# Designing a minibinder against a winged helix-turn-helix domain

The surface covered by this 79-residue minibinder was made of two short helical stretches and the loops beside them, on a winged helix-turn-helix domain-containing protein from Actinomycetes. It offered a small hydrophobic patch bordered by polar and positively charged side chains. All structures and binding outcomes here were computed, not measured.

Target sequence: MYDDSSGRIVAGLRDWIAGAAPGARLPSSRELVTRYGASPVTVQKALRTLVAQGAVETRPGVGAFVRAVRVARPNDHGWQTAALGP

Starting binder: SLRVLLAFLRARREFPAFDIELHEDDGIPYLRIRNKRTGNIIYAIFDPRQPKFIELIEGDGDRPFSSYEDFFRAVAPLQ

Computed backbone of the complex, before any changes:
């Protein structure tokens, strides 16, 4: 009926990401299955959306991570967007 | 699909250490694979775009698998 479950996960994770440091590890897919009462298929769909939006980076076998966000101010010399270090 | 059903039935026969359930969401089949001894749960998603394990090893990130034989090869040692 309401097949908006992946949308709720996307919204919840975007809120979580807004409060997290760049490079922070997201909750695991299994934790998301439990937290949202969602199938693993729905969780993967949500993660795929976040990757496509540039908010998340996945590393197979390791985890999902907040992607470093580029500074949006064009009058800066771009120092923050280039700081993707370890 | 018939291939996933056969894989499910084979897995139930070959992996008695696990309770295995076949599920489907949005036309995509997946297996829920629970270790009877530890209670740990692995999901194997048979999405034809990218088949994937969720936490094949507890605490690890999601990782793809490349074939039904790769699926069996990955799970067999965890018994």
């Amino acid at each position: 009926m309401y097949d908006d479950s992946s949308g709720r996960i996307v919204a919840g994770l975007r809120d979580w990401i807004a409060g997290a440091a760049p490079g922070a590890r997201l909750p695991s897919s299994r934790e998301l299955v439990t937290r949202y009462g969602a199938s693993p298929v729905t969780v993967q769909k949500a993660l795929r959306t976040l990757v496509a939006q540039g908010a998340v980076e996945t590393r197979p076998g390791v985890g999902a991570f907040v992607r470093a966000v580029r500074v949006a101010r064009p009058n800066d010399h771009g120092w923050q967007t280039a700081a993707l270090g370890p | 699909s018939l291939r996933v059903l056969l894989a499910f039935l084979r897995a139930r026969r070959e992996f008695p250490a696990f309770d295995i359930e076949l599920h489907e969401d949005d036309g995509i089949p997946y297996l829920r694979i629970r270790n009877k001894r530890t209670g740990n749960i692995i999901y194997a998603i048979f999405d034809p775009r990218q088949p994937k394990f969720i936490e094949l090893i507890e605490g690890d990130g999601d990782r793809p698998f490349s074939s039904y034989e790769d699926f069996f090869r990955a799970v067999a040692p965890l018994q």

The binder presented a sheet to this surface. Its Y30, Y43 and I45 lay around target P40, its D25 hydrogen-bonded to target S39 and T42, and its D26 paired with target K45. Each variant was compared with the working design, the best one up to that point.

## The flanks of the sheet

I42Y+K52D+P64Y was a poorer predicted binder than the start. Y64 rested more fully on target P60 than the proline had, while Y42 only grazed target R30. D52 lost the lysine's hydrogen bond to target Q44, and the binder shifted, taking I54 off target S29, P40 and Q44. These losses may have outweighed the new aromatic contact.

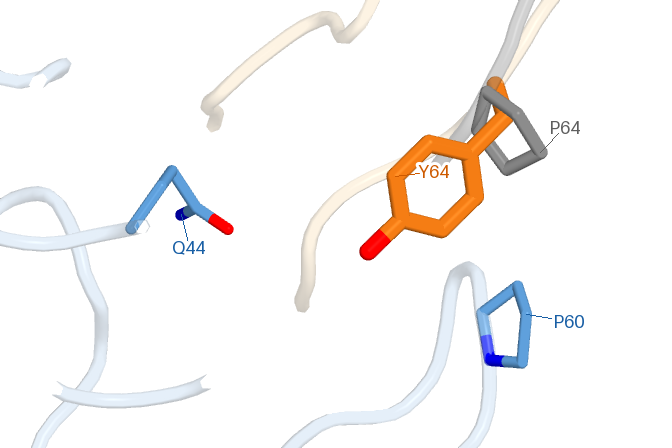
P64Y near target Q44 and P60, with the old side chain in gray, the new one in orange and target residues in blue. Dashes in these pictures mark polar contacts in a single prediction; some don't hold up in repeat predictions, and the text doesn't count them.

E58D left predicted affinity essentially unchanged. The shorter acid still formed a salt bridge with target R30, suggesting that either length could reach the arginine. The starting sequence remained the working design.

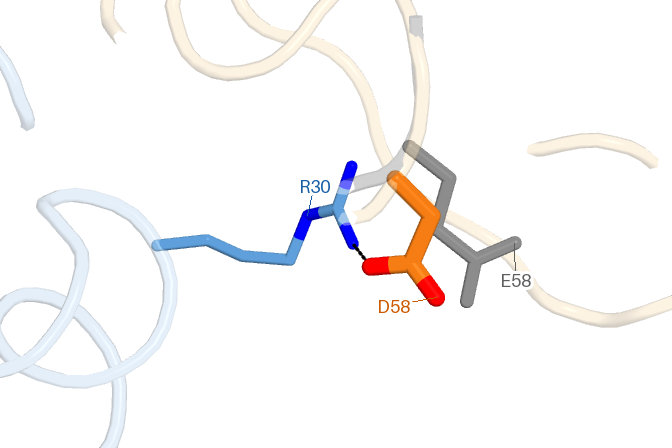
E58D beside target R30.

## Over the proline and valine patch

With Y30E+D47G+R49K, the modelled interaction got much weaker, and the binder could not be placed reliably. The ring of Y30 had covered target S39, P40 and V41, whereas D47 and R49 had made little or no contact. Putting a charge against that largely nonpolar patch was the likeliest problem, though the mutations were not separated.

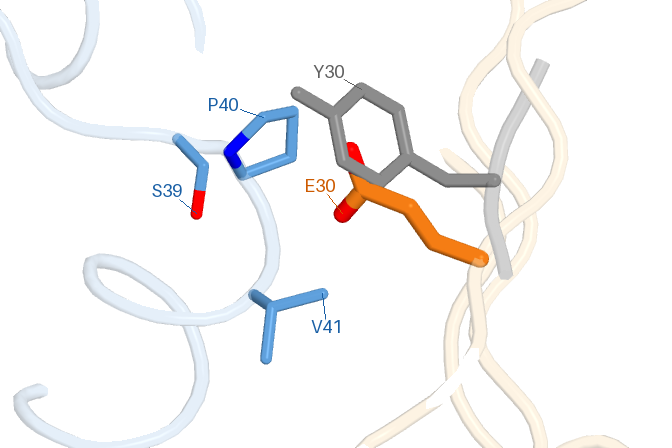
Y30E with target S39, P40 and V41.

Predicted affinity also fell with Y30T+D47M+D60Q. Threonine only brushed target V41, apparently too small to cover what the ring had, and binder D25 lost its hydrogen bond to target T42. M47 and Q60 stayed as peripheral as the aspartates they replaced.

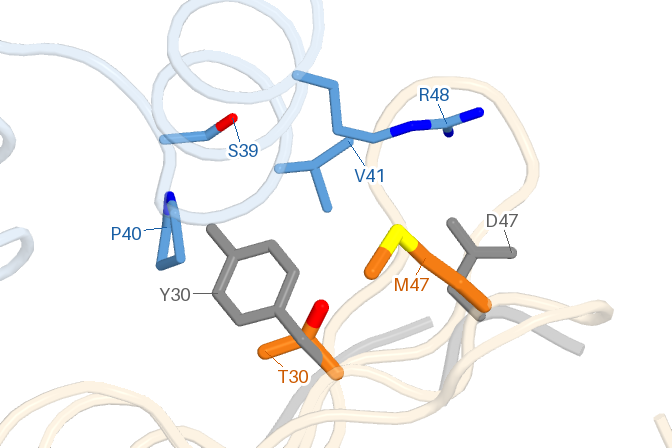
Y30T and D47M with target S39, P40, V41 and R48.

## Between the target's two helices

I28R+Y43W+E55Y made a poorer predicted binder. R28 kept its contact with target V41 and hydrogen-bonded to target Q44, but brought a positive charge near target R48. W43 added target R30 to the tyrosine's contacts with V33 and P40, while Y55 gave up the glutamate's bonds to target S28 and R30. The binder also moved, so no single cause stood out.

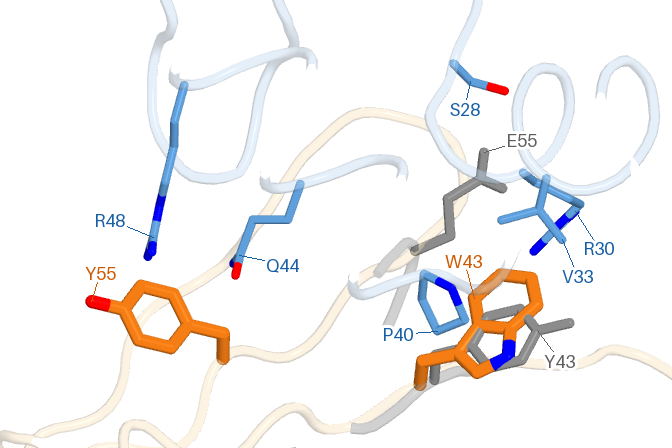
Y43W and E55Y among target S28, R30, V33, P40, Q44 and R48.

Predicted affinity dropped sharply with I54K+D62E+P64R. I54 had nestled among target S29, R30, P40 and Q44, but the lysine found no lasting contact, and neither did R64. E62 kept the backbone hydrogen bond to target G61 but lost the aspartate's bonds to target S29 and Q44. The binder shifted, plausibly because nonpolar packing and a polar anchor went together.

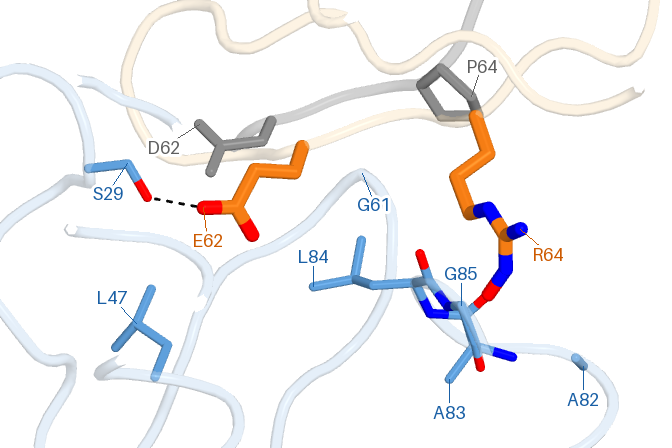
D62E and P64R, with target residues including S29, L47 and G61.

The modelled interaction got weaker with Y30F+I41Q+G61D. F30 still covered the patch and also reached target Y2, and Q41 kept the backbone hydrogen bond to target R30. Binder G61, however, had paired its backbone with target G61 and V62, and D61 merely rested against them. Glycine can adopt backbone shapes that other residues resist, which may have mattered here.

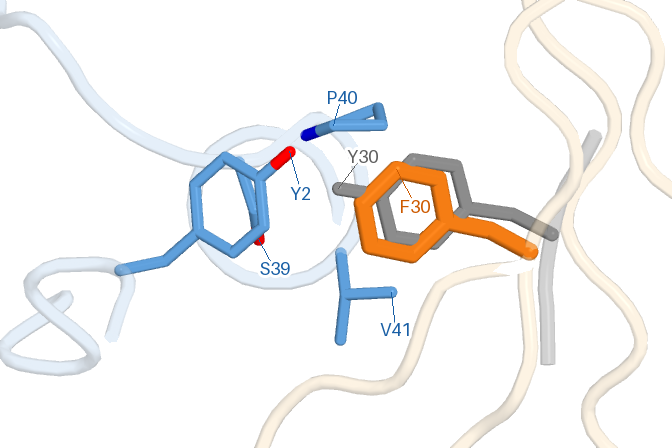
Y30F with target Y2, S39, P40 and V41.

I45M+I54M+E58R was about as good a predicted binder as the working design. M45 traded target P40 for Q44 while staying on V41, M54 lost the isoleucine's packing, and R58 lost the salt bridge to target R30. New contacts from binder Q50, D60 and R63 to target R48, R25 and G61, respectively, may have compensated. The starting sequence was kept.

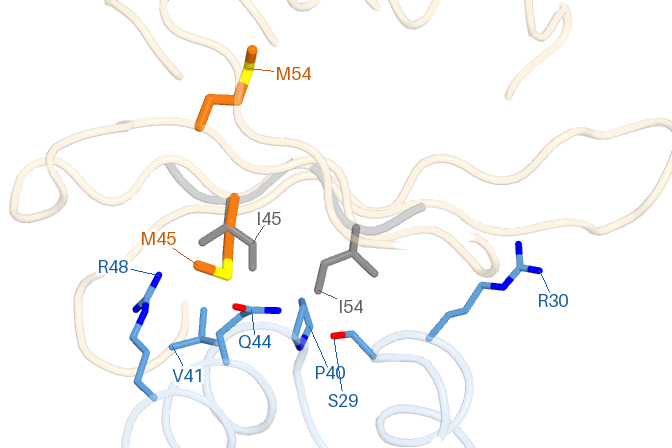
I45M and I54M with target S29, R30, P40, V41, Q44 and R48.

## The fourth strand and the target's arginine

Predicted affinity rose with E55M, which became the working design. The glutamate had hydrogen-bonded to target S28 and formed a salt bridge with target R30, yet the methionine had no persistent target contact. Instead, binder I41 and Y43 settled against R30, and Q50 against target R48, while K52 lost both its bond to target Q44 and its proximity to R48. The benefit was probably indirect, as an exposed salt bridge can be worth less than the packing that replaces it.

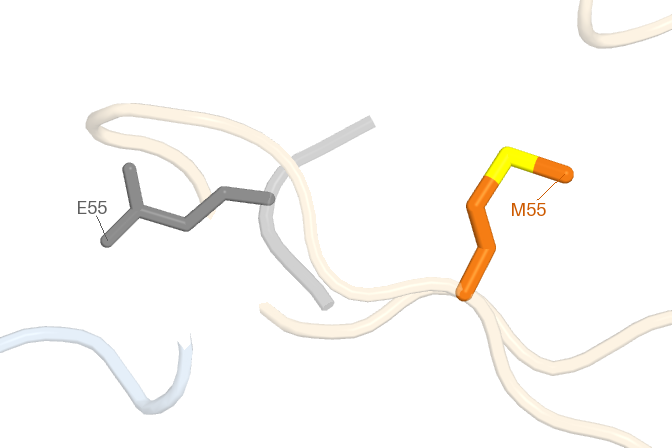
E55M, with the old binder laid onto the new pose.

Added to that design, I28E+L56F+E58K gave a far poorer predicted binder. In the working design, L56 lay among target S29, R30, P40 and Q44, but the bulkier phenylalanine did not hold that place. K58 lost the salt bridge to target R30, E28 put a charge against target V41, and binder I41 and Y43 came off R30. Since the earlier variant carrying E58R had held level, the lost packing seemed a likelier cause than the charge reversal at 58 alone.

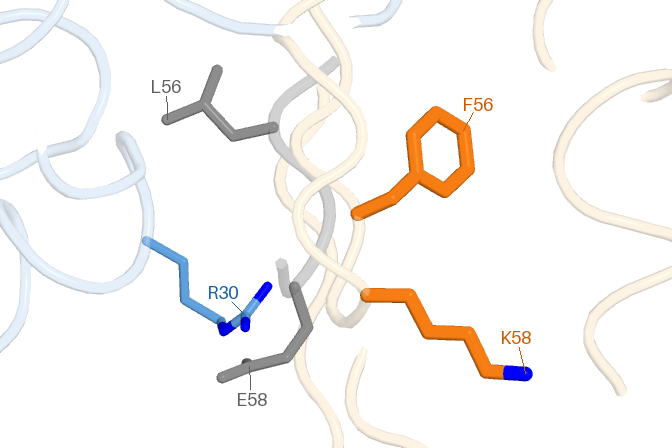
L56F and E58K near target R30, with the old binder laid onto the new pose.

I57T made no real difference to the modelled interaction and was not kept. Both side chains only skimmed target R30, so in this arrangement there was apparently little to lose.

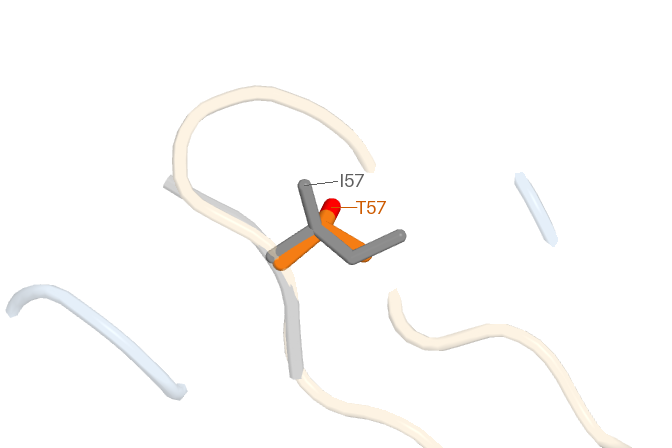
A close-up of I57T.

I45V+F53P+G59E was a better predicted binder and became the working design. V45 stayed on target P40 and V41 but no longer reached Q44, P53 stayed off the target like the phenylalanine, and E59 gained a backbone hydrogen bond to target S28. Meanwhile, binder I57 moved onto target S29, R30 and P40 as L56 left S29 and P40. The fourth strand seemed to have reseated itself, though no one mutation could be credited.

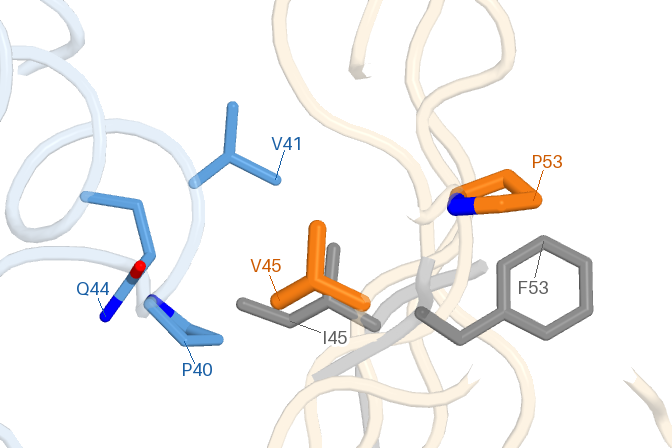
I45V and F53P with target P40, V41 and Q44.

## The loop and the edge strand

Predicted affinity fell with D26E+E59F+D62S. E26 kept the salt bridge to target K45 but came near the like charge of target D3, and F59 kept the backbone bond to target S28. S62 held its backbone pairing with target G61 but lost the hydrogen bonds to target S29 and Q44, the clearest loss in this variant.

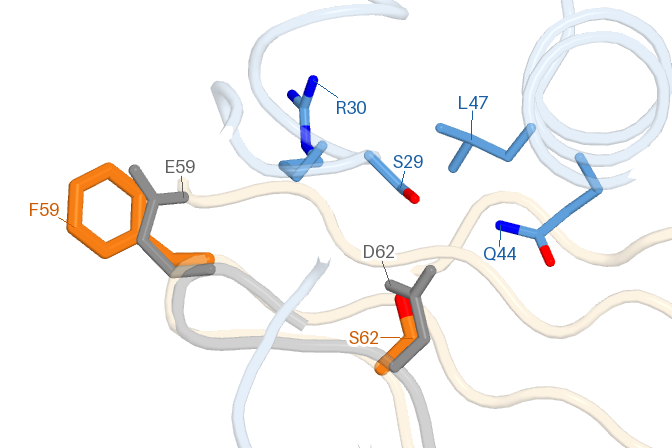
D62S and E59F with target S29, R30, Q44 and L47.

With E59T, the modelled interaction stayed about as strong. The hydrogen bond to target S28 survived, as expected for one made through the backbone. The working design kept E59.

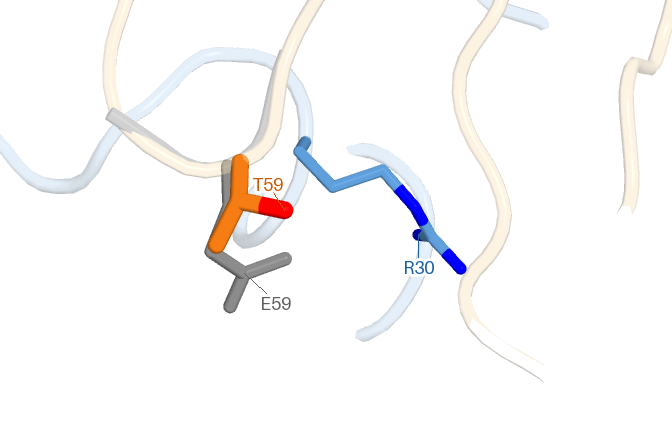
E59T near target R30.

E59P likewise left predicted affinity level and was not adopted. Proline preserved the bond to target S28 and added contact with target R30, to no clear benefit. Side-chain identity seemed to matter little here.

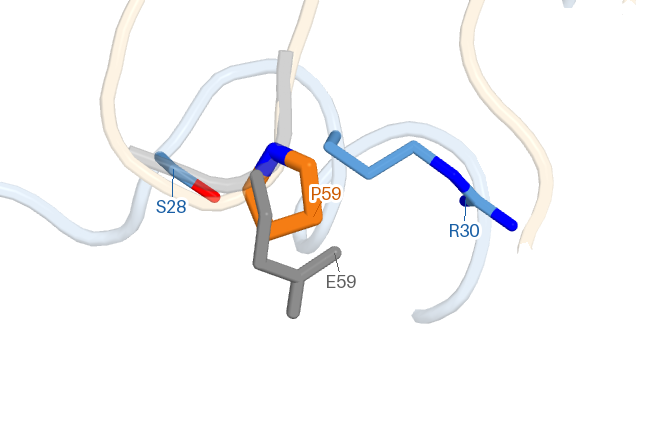
E59P with target S28 and R30.

D62L was a much poorer predicted binder. Leucine leaned on target Q44 and kept the backbone pairing with target G61, but could not make the aspartate's hydrogen bonds to target S29 and Q44. Binder I41 also lost its packing on target R30. As a lone mutation, this was the best evidence that the site needed aspartate's polar group, and it fitted the earlier variants carrying glutamate or serine.

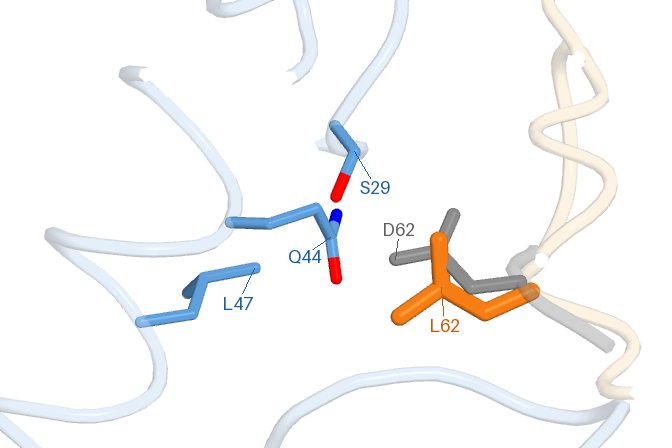
D62L with target S29, Q44 and L47.

## What this target wants from a binder

The best design carried I45V+F53P+E55M+G59E and was a far better predicted binder than the start, with a confidently modelled interface.

Final binder: SLRVLLAFLRARREFPAFDIELHEDDGIPYLRIRNKRTGNIIYAVFDPRQPKPIMLIEEDGDRPFSSYEDFFRAVAPLQ

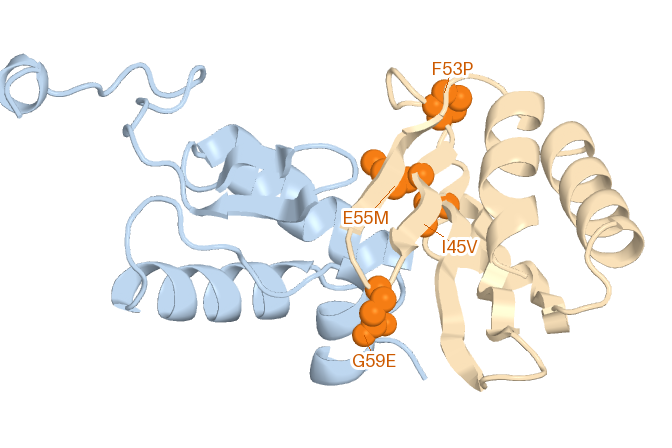
The final complex, with the target in pale blue, the binder in pale orange and side chains that differ from the start as orange spheres.

The predictions favored nonpolar cover over target P40 and V41, supplied by binder I28, Y30, Y43 and V45. They also favored an aliphatic side chain among target S29, R30, P40 and Q44, a place held in turn by binder I54, L56 and I57. Against target R30, packing from binder I41 and Y43 appeared more useful than a salt bridge from position 55.

The best-supported polar preference was aspartate at binder position 62, bonding to target S29 and Q44 while its backbone paired with target G61. Binder D25 and D26 kept their bonds to target S39, T42 and K45, though neither was tested alone. Binder position 59 worked through its backbone and accepted glutamate, threonine or proline.

The predictions argued most strongly against replacing binder D62. More tentatively, because the mutations came in groups, they disfavored a small or charged residue at binder position 30, charges at position 28, and lysine or a bulky ring in place of the fourth strand's packing residue.